# A nanobody against a bacterial DUF1508 domain-containing protein

Target sequence: MNIENGSSYEIRVKDHLETYWITYFEGWSVENQKNGEVLLCNSNVDQAGLHGALNRIRDLNLILLSVMKVD

Starting nanobody, numbered sequentially along the chain: QVQLQESGGGSVQPGGSLTLSCAASGYTSSILLMGWFRQAPGKENEGVAAIAARTGYATYADSVKGRFTISRDNAKDTVYLRMNSLKPEDTAIYYCASLVLNRRTGRRSTYWGQGTQVTVSS

The predicted pose of the binder on its target:
């Protein structure tokens, strides 16, 4: 097997999102954190899916704090 | 402040079609998302579809994919939900909702319409 199609990523953004809009991030688990940040996780996403999530974050005018590959 | 007014609800037979409209007024330039939610008797509120103002990117609940289409008329600040192949399970009160940015504070608030009834009788 040469290159796996997806990887595990964590994205952190500032400010919580009300729960009924969380599903806008299809494929990502979205969790409000105690520190007022939101953690988005996806354990199997390719580069197109990652950039798609970043566009969804821009759609909601959320402040991107970090993007981390976690494998 | 954003006000939302739904229209287009009604009764149809299984397999029928309806189109819902939601007109937004007020500070509409700060709208980030508009979407449709529904609540059937005895059930929790469920997201149906949403569309982004910036990109027009649309998302759908799995239960309606392929049957429902959300669209937006940029000139009129109106979103539509075209519902095809309706099933009795689609019977619910449908609510328009809008996620709005307060550009001064950076906070987001959700505004809701009054709801419109859709009934699909078997």
């Amino acid at each position: 097997m040469n290159i796996e199609n997806g990887s595990s990523y964590e994205i952190r953004v500032k400010d919580h999102l009300e729960t009924y809009w969380i599903t806008y991030f299809e494929g990502w688990s979205v969790e409000n954190q105690k520190n007022g940040e939101v953690l988005l996780c996806n354990s199997n996403v390719d580069q197109a899916g990652l950039h798609g999530a970043l566009n969804r974050i821009r759609d909601l005018n959320l402040i991107l704090l970090s993007v981390m590959k976690v494998d | 402040q954003v006000q939302l007014q739904e229209s287009g609800g009604g009764s149809v037979q299984p397999g029928g079609s309806l189109t819902l409209s939601c007109a937004a007024s007020g500070y509409t330039s700060s709208i980030l998302l508009m979407g449709w939610f529904r609540q059937a008797p005895g059930k929790e509120n469920e997201g149906v579809a949403a569309i982004a103002a910036r990109t027009g990117y649309a998302t759908y609940a799995d239960s309606v994919k392929g049957r429902f289409t959300i669209s937006r008329d940029n000139a009129k600040d109106t979103v539509y939900l075209r519902m095809n192949s309706l099933k009795p399970e689609d019977t619910a009160i449908y609510y328009c909702a809008s996620l709005v940015l307060n550009r001064r504070t950076g906070r987001r608030s959700t505004y809701w319409g009054q709801g419109t009834q859709v009934t699909v009788s078997s």

All structures and changes in binding described here are computed predictions, not measurements.

## CDR2 and CDR1 against the target's helices

How does the binder edit T59D look for binding? Very poor: predicted binding falls far below that of the parent sequence, the best design so far. The binder's T59 rests against the target's Y24 and E26, while aspartate keeps only Y24. A negative charge is probably unwelcome beside the acidic E26. The binder's Y57 gains a hydrogen bond to the target's R56, but binder R54 loses its hold on target N55 and R58.

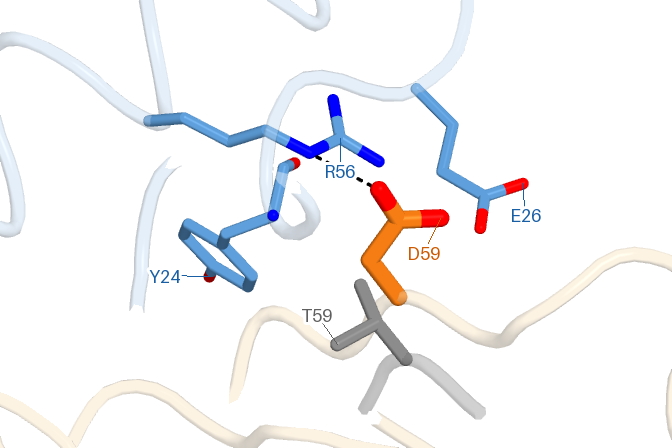
T59D with the target's Y24, E26 and R56, showing the old side chain in gray, the new one in orange and target residues in blue. In every panel, a dashed line is a polar contact in that particular model; the text goes by what most predictions agree on, which may be fewer bonds.

Does L32K strengthen or weaken the modelled complex? It weakens it greatly. In CDR1, L32 lies against the target's L60 and N61, whereas lysine only grazes these residues and neighbouring D59. The binder's R54 also loses its hydrogen bonding to target N55. The likely cost is giving up a well-fitted nonpolar contact for a flexible, charged side chain that prefers water.

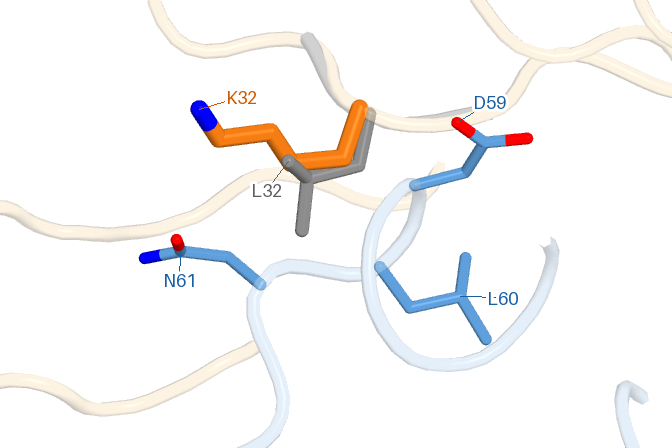
L32K with the target's D59, L60 and N61.

Would the L33K mutant bind better or worse than the parent sequence? Far worse, by prediction. L33, also in CDR1, nestles among the target's W21, Y24 and L60, a hydrophobic group well suited to leucine. The mutant cannot be placed reliably, so its contacts are unknown, though burying a charge in that group would plausibly be expensive.

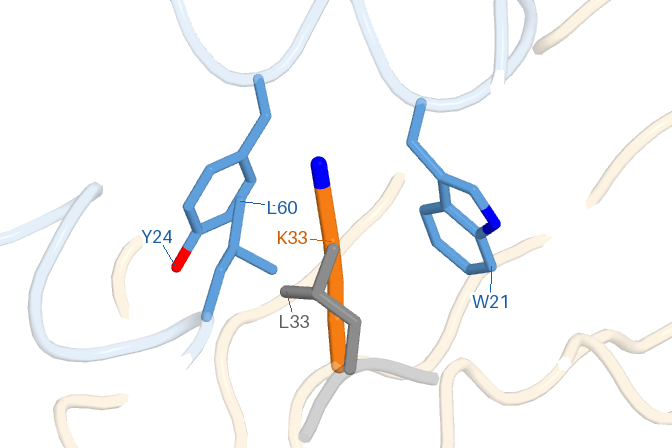
L33K with the target's W21, Y24 and L60.

## Near the target's D15 and N61

Does G106K raise, lower or preserve binding? It is predicted to preserve it, and the parent sequence stays. G106 in CDR3 hardly reaches the target's D15, and lysine does no more, forming no salt bridge despite the opposite charges. The binder's T110 slips away from target Y20 with no apparent penalty.

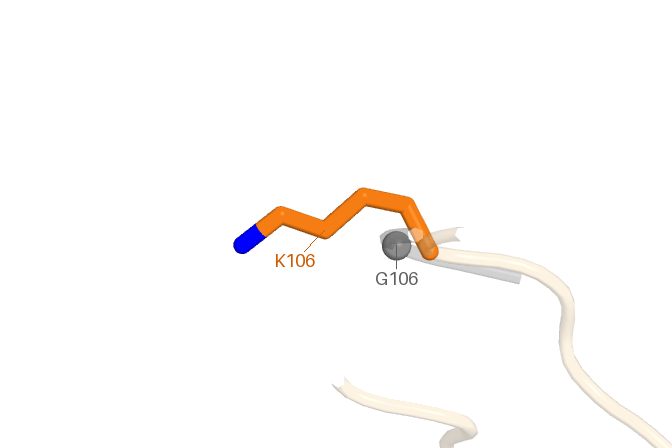
G106K, with no target residue near enough to be drawn.

How does L101M look for binding? Unremarkable, with computed binding about the same, so the edit is not kept. L101 in CDR3 leans on the target's N61, and the similarly nonpolar methionine merely brushes it. This particular contact seems to contribute little.

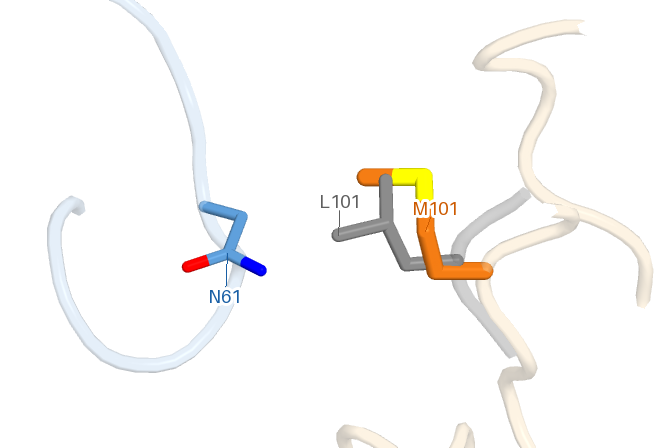
L101M with the target's N61.

Does L32F strengthen or weaken the complex? The prediction is a much weaker complex. Phenylalanine meets the target's L60 and N61 just as leucine does, so those contacts alone do not explain the drop. Elsewhere, binder A50 gains contact with target W21, while binder R54 loses N55 and R58 on the target. The larger ring may shift how the nanobody sits, suggesting that position 32 needs the right shape as well as hydrophobicity.

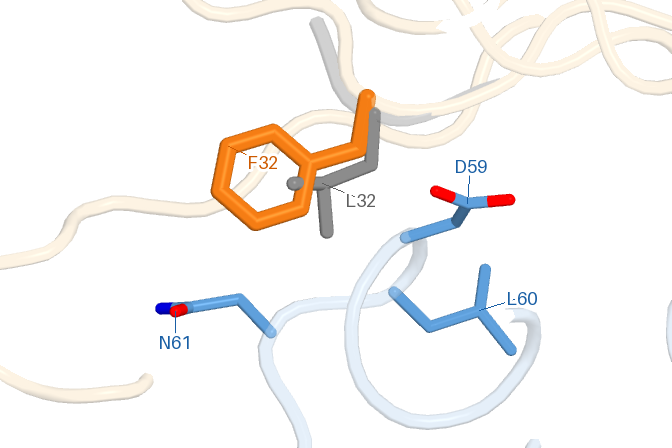
L32F with the target's D59, L60 and N61.

## Around the target's Y20 and W21

Would the T110N mutant bind better or worse than the parent sequence? It is expected to bind worse. T110 in CDR3 hydrogen-bonds to the target's E18 and W21 and fits against Y20 and W21. Asparagine retains only the hydrogen bond to W21, and binder R108 loses contact with target L62. Threonine probably suits this spot because it offers a hydroxyl for bonding alongside a methyl for packing.

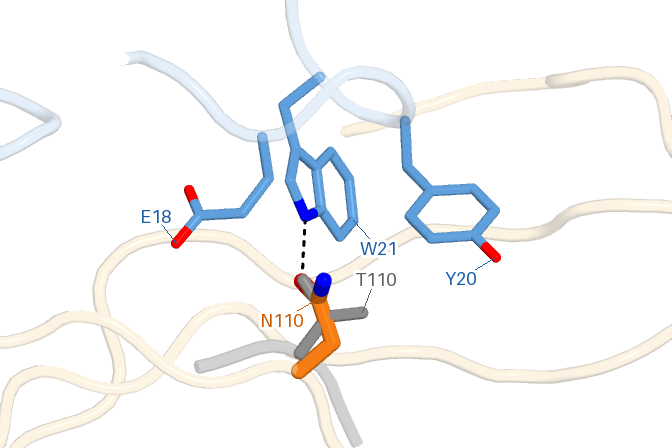
T110N with the target's E18, Y20 and W21.

Does A97L raise, lower or preserve binding? It preserves modelled binding and is not carried forward. At the base of CDR3, A97 touches the target's W21, and leucine reaches Y20 as well. However, the binder's framework residue F37 loses contact with that tryptophan, so the gain and loss may cancel.

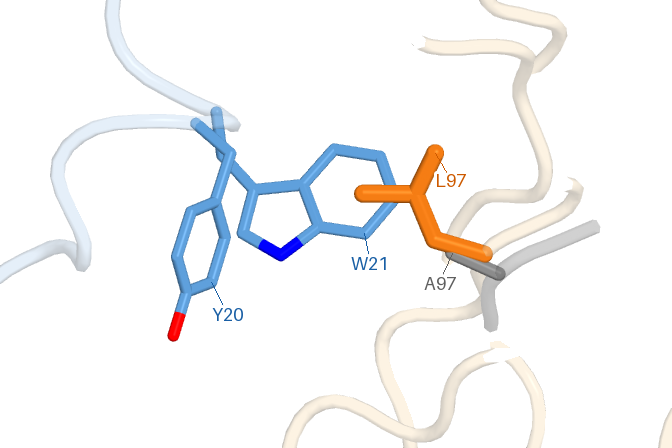
A97L with the target's Y20 and W21.

How does G35P look for binding? Poor: predicted binding deteriorates. G35, at the end of CDR1, scarcely meets the target's W21. Proline presses against it, but the binder's F37 and A97 lose their own contacts with that ring, and binder R108 parts from target L62. Proline may crowd its neighbours or strain the backbone, costing more than its new contact provides.

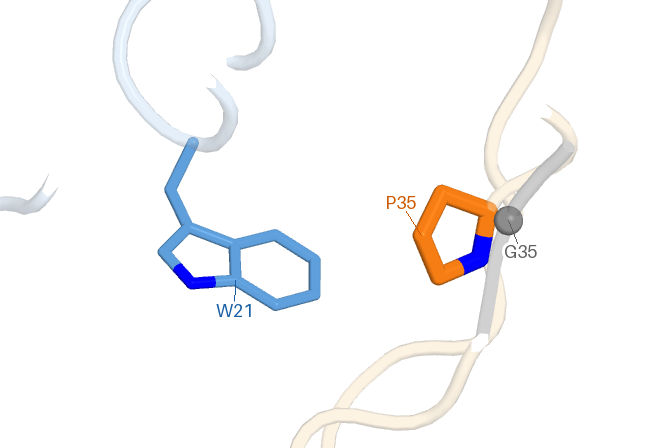
G35P with the target's W21.

## CDR2 across the target's Y24 and D59

Does Y57E strengthen or weaken the complex? It weakens it sharply in the prediction. The binder's Y57 lies against the target's Y24 and R56. Glutamate forms a salt bridge with R56, but gives up Y24 and sits close to the target's negatively charged D59. Nearby contacts rearrange too, with binder A52 moving from target D59 to Y24. Lost ring packing and charge repulsion probably outweigh the salt bridge.

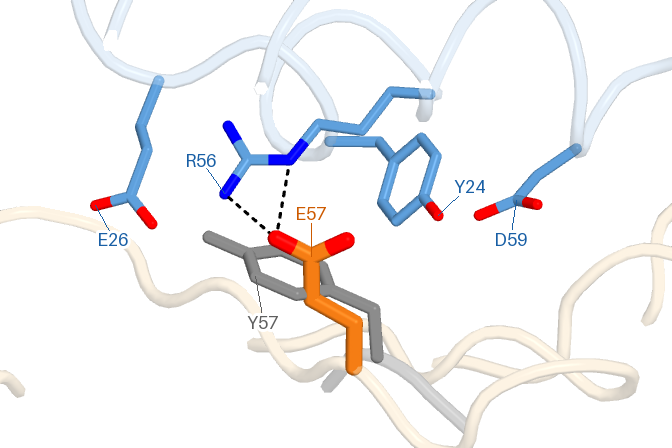
Y57E with the target's Y24, E26, R56 and D59.

Would the A50Y mutant bind better or worse than the parent sequence? Better, by prediction, and it becomes the new parent sequence. The small A50 in CDR2 only skims the target's W21 and Y24. Tyrosine packs against target W21, T23 and Y24, and hydrogen-bonds to T23 and the backbone of Y20. Binder T110 loses its contact with target Y20, but filling unused space beside the aromatic rings appears to matter more.

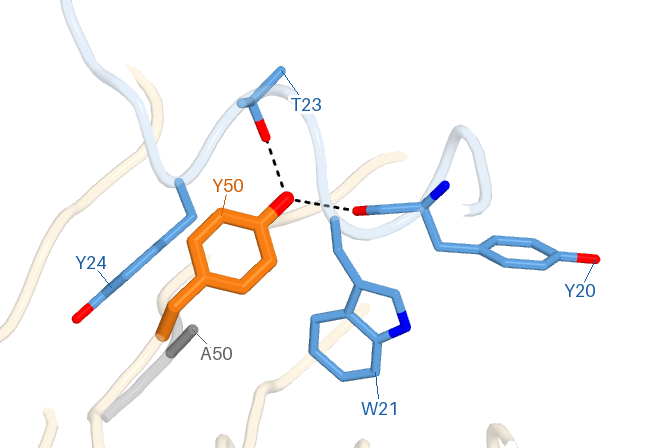
A50Y with the target's Y20, W21, T23 and Y24.

Does Y50L raise, lower or preserve binding? It raises predicted binding, so the parent sequence now carries L50. Leucine keeps the packing against the target's W21 and Y24 while dropping the contact with T23 and the hydrogen bonds. Since tyrosine and leucine both improve on alanine, hydrophobic filling is the likely shared benefit. Leucine may fit more easily, with no hydroxyl to pull out of water.

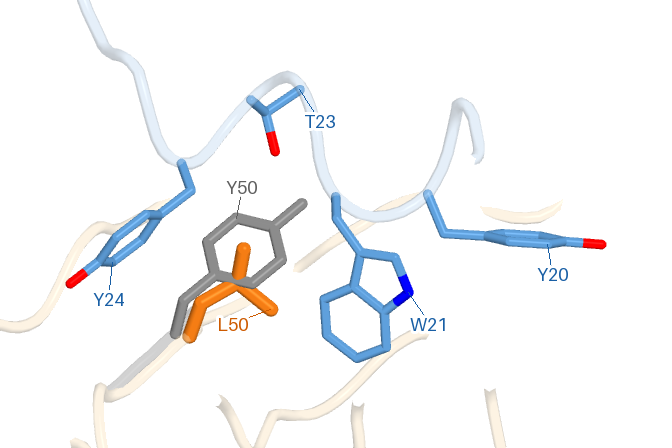
Y50L with the target's Y20, W21, T23 and Y24.

How does A52G look for binding? Unfavorable: computed binding declines relative to the parent sequence with L50. The methyl of binder A52 rests on the target's D59. Glycine loses this contact and makes a backbone hydrogen bond to target Y24. Binder Y57 gains a hydrogen bond to target R56, while binder R108 loses its bond to the backbone of target L60. Removing the methyl may leave a gap and loosen CDR2.

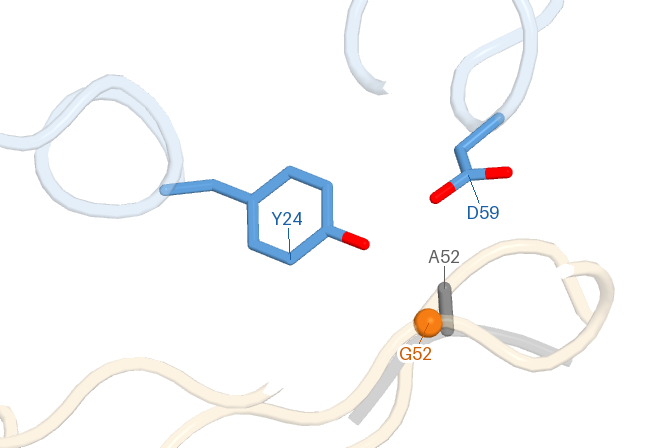
A52G with the target's Y24 and D59.

Does Y57R strengthen or weaken the modelled complex? It weakens it. Arginine lies along the target's N55 and R56 and forms a salt bridge with D59, and the binder's A58 and T59 gain hydrogen bonds to target R56. Yet the new side chain abandons target Y24 and brings a positive charge close to that same R56. Either charge at position 57 thus finds a partner and a repelling neighbour, and neither seems to compensate for the lost ring.

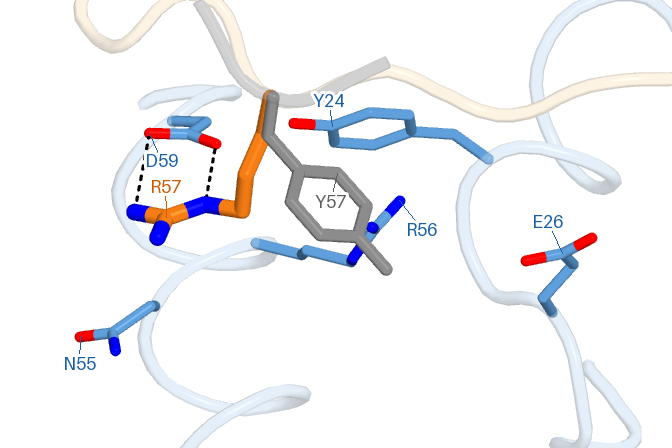
Y57R with the target's Y24, E26, N55, R56 and D59.

Would the R54Y mutant bind better or worse than the parent sequence? Worse, according to the prediction. The binder's R54 hydrogen-bonds to the side chain and backbone of target N55, lies against R58 despite their like charges, and forms a salt bridge with D59. Tyrosine finds no lasting contact, and binder T55 stops packing against target D59. Arginine's reach and charged tip probably support a network that the ring cannot reproduce.

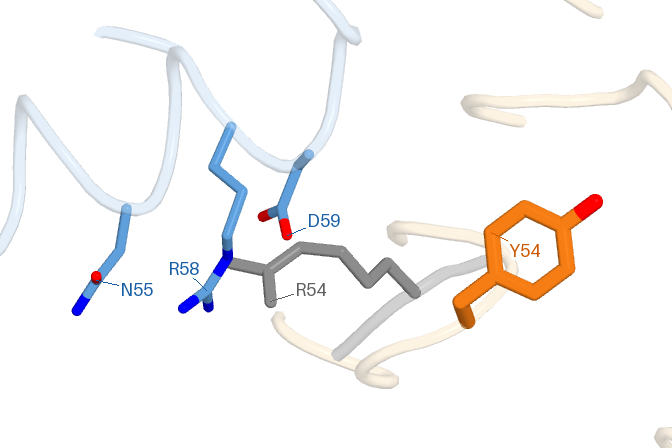
R54Y with the target's N55, R58 and D59.

Does Y57F raise, lower or preserve binding? It is expected to preserve it, and the parent sequence keeps tyrosine. Phenylalanine maintains the packing against the target's Y24 and R56. Taken with the glutamate and arginine mutants, this suggests that the aromatic ring does the work and the hydroxyl is dispensable.

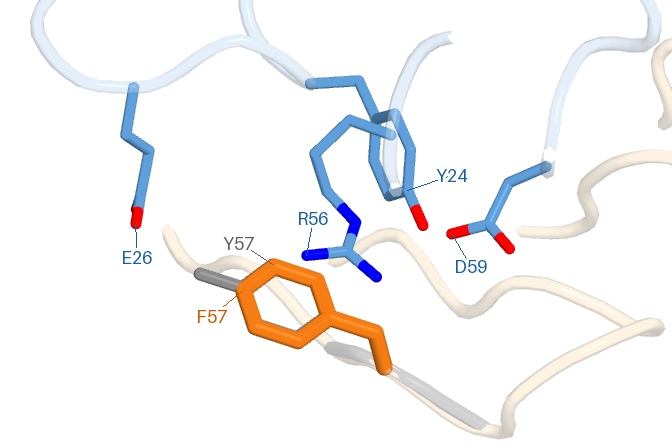
Y57F with the target's Y24, E26, R56 and D59.

## CDR3 along the target's backbone

How does R108H look for binding? Neutral, with predicted binding essentially unchanged, and the edit is not adopted. The binder's R108 forms a salt bridge with target D15, hydrogen-bonds to the backbone of L60 and N61, and touches L62. Histidine keeps only the bond to L60. The other interactions apparently add little net benefit, perhaps because water competes for the polar groups.

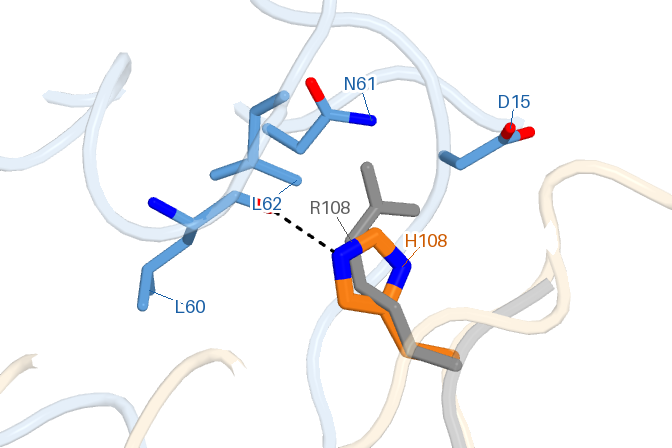
R108H with the target's D15, L60, N61 and L62.

## The whole interface

The best design overall differs from the start only by A50L, reached by way of tyrosine. It is predicted to bind better than the starting nanobody, and its interface is modelled with confidence.

Final sequence: QVQLQESGGGSVQPGGSLTLSCAASGYTSSILLMGWFRQAPGKENEGVALIAARTGYATYADSVKGRFTISRDNAKDTVYLRMNSLKPEDTAIYYCASLVLNRRTGRRSTYWGQGTQVTVSS

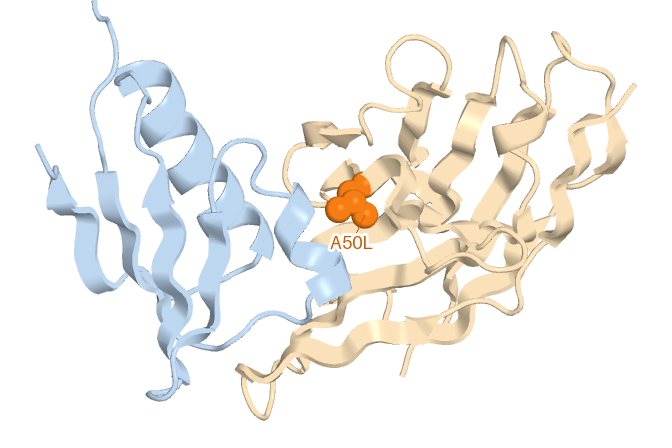
The final complex, with the target in pale blue, the binder in pale orange and the side chain changed by A50L as orange spheres.

The predictions favor a binder that covers the target's W21, Y24 and L60 with well-fitted hydrophobic side chains. That means leucine at binder positions 32, 33 and 50, and an aromatic ring, tyrosine or phenylalanine, at 57. Around this core, they favor the binder's R54 for the target's N55 and D59, binder A52 against D59, and threonine at binder positions 59 and 110. Binder positions 97, 101, 106 and 108 tolerate the edits tried but gain nothing from them.

The predictions argue against lysine at binder position 32 or 33, either charge at 57, and an acidic residue at 59, beside the target's E26. They also disfavor a bulky ring at 32, proline at 35 and glycine at 52. On this target, a new salt bridge or hydrogen bond appears to be a poor trade for existing packing, and the predicted gain comes from filling the space beside the target's W21 and Y24 with a hydrophobic side chain that fits.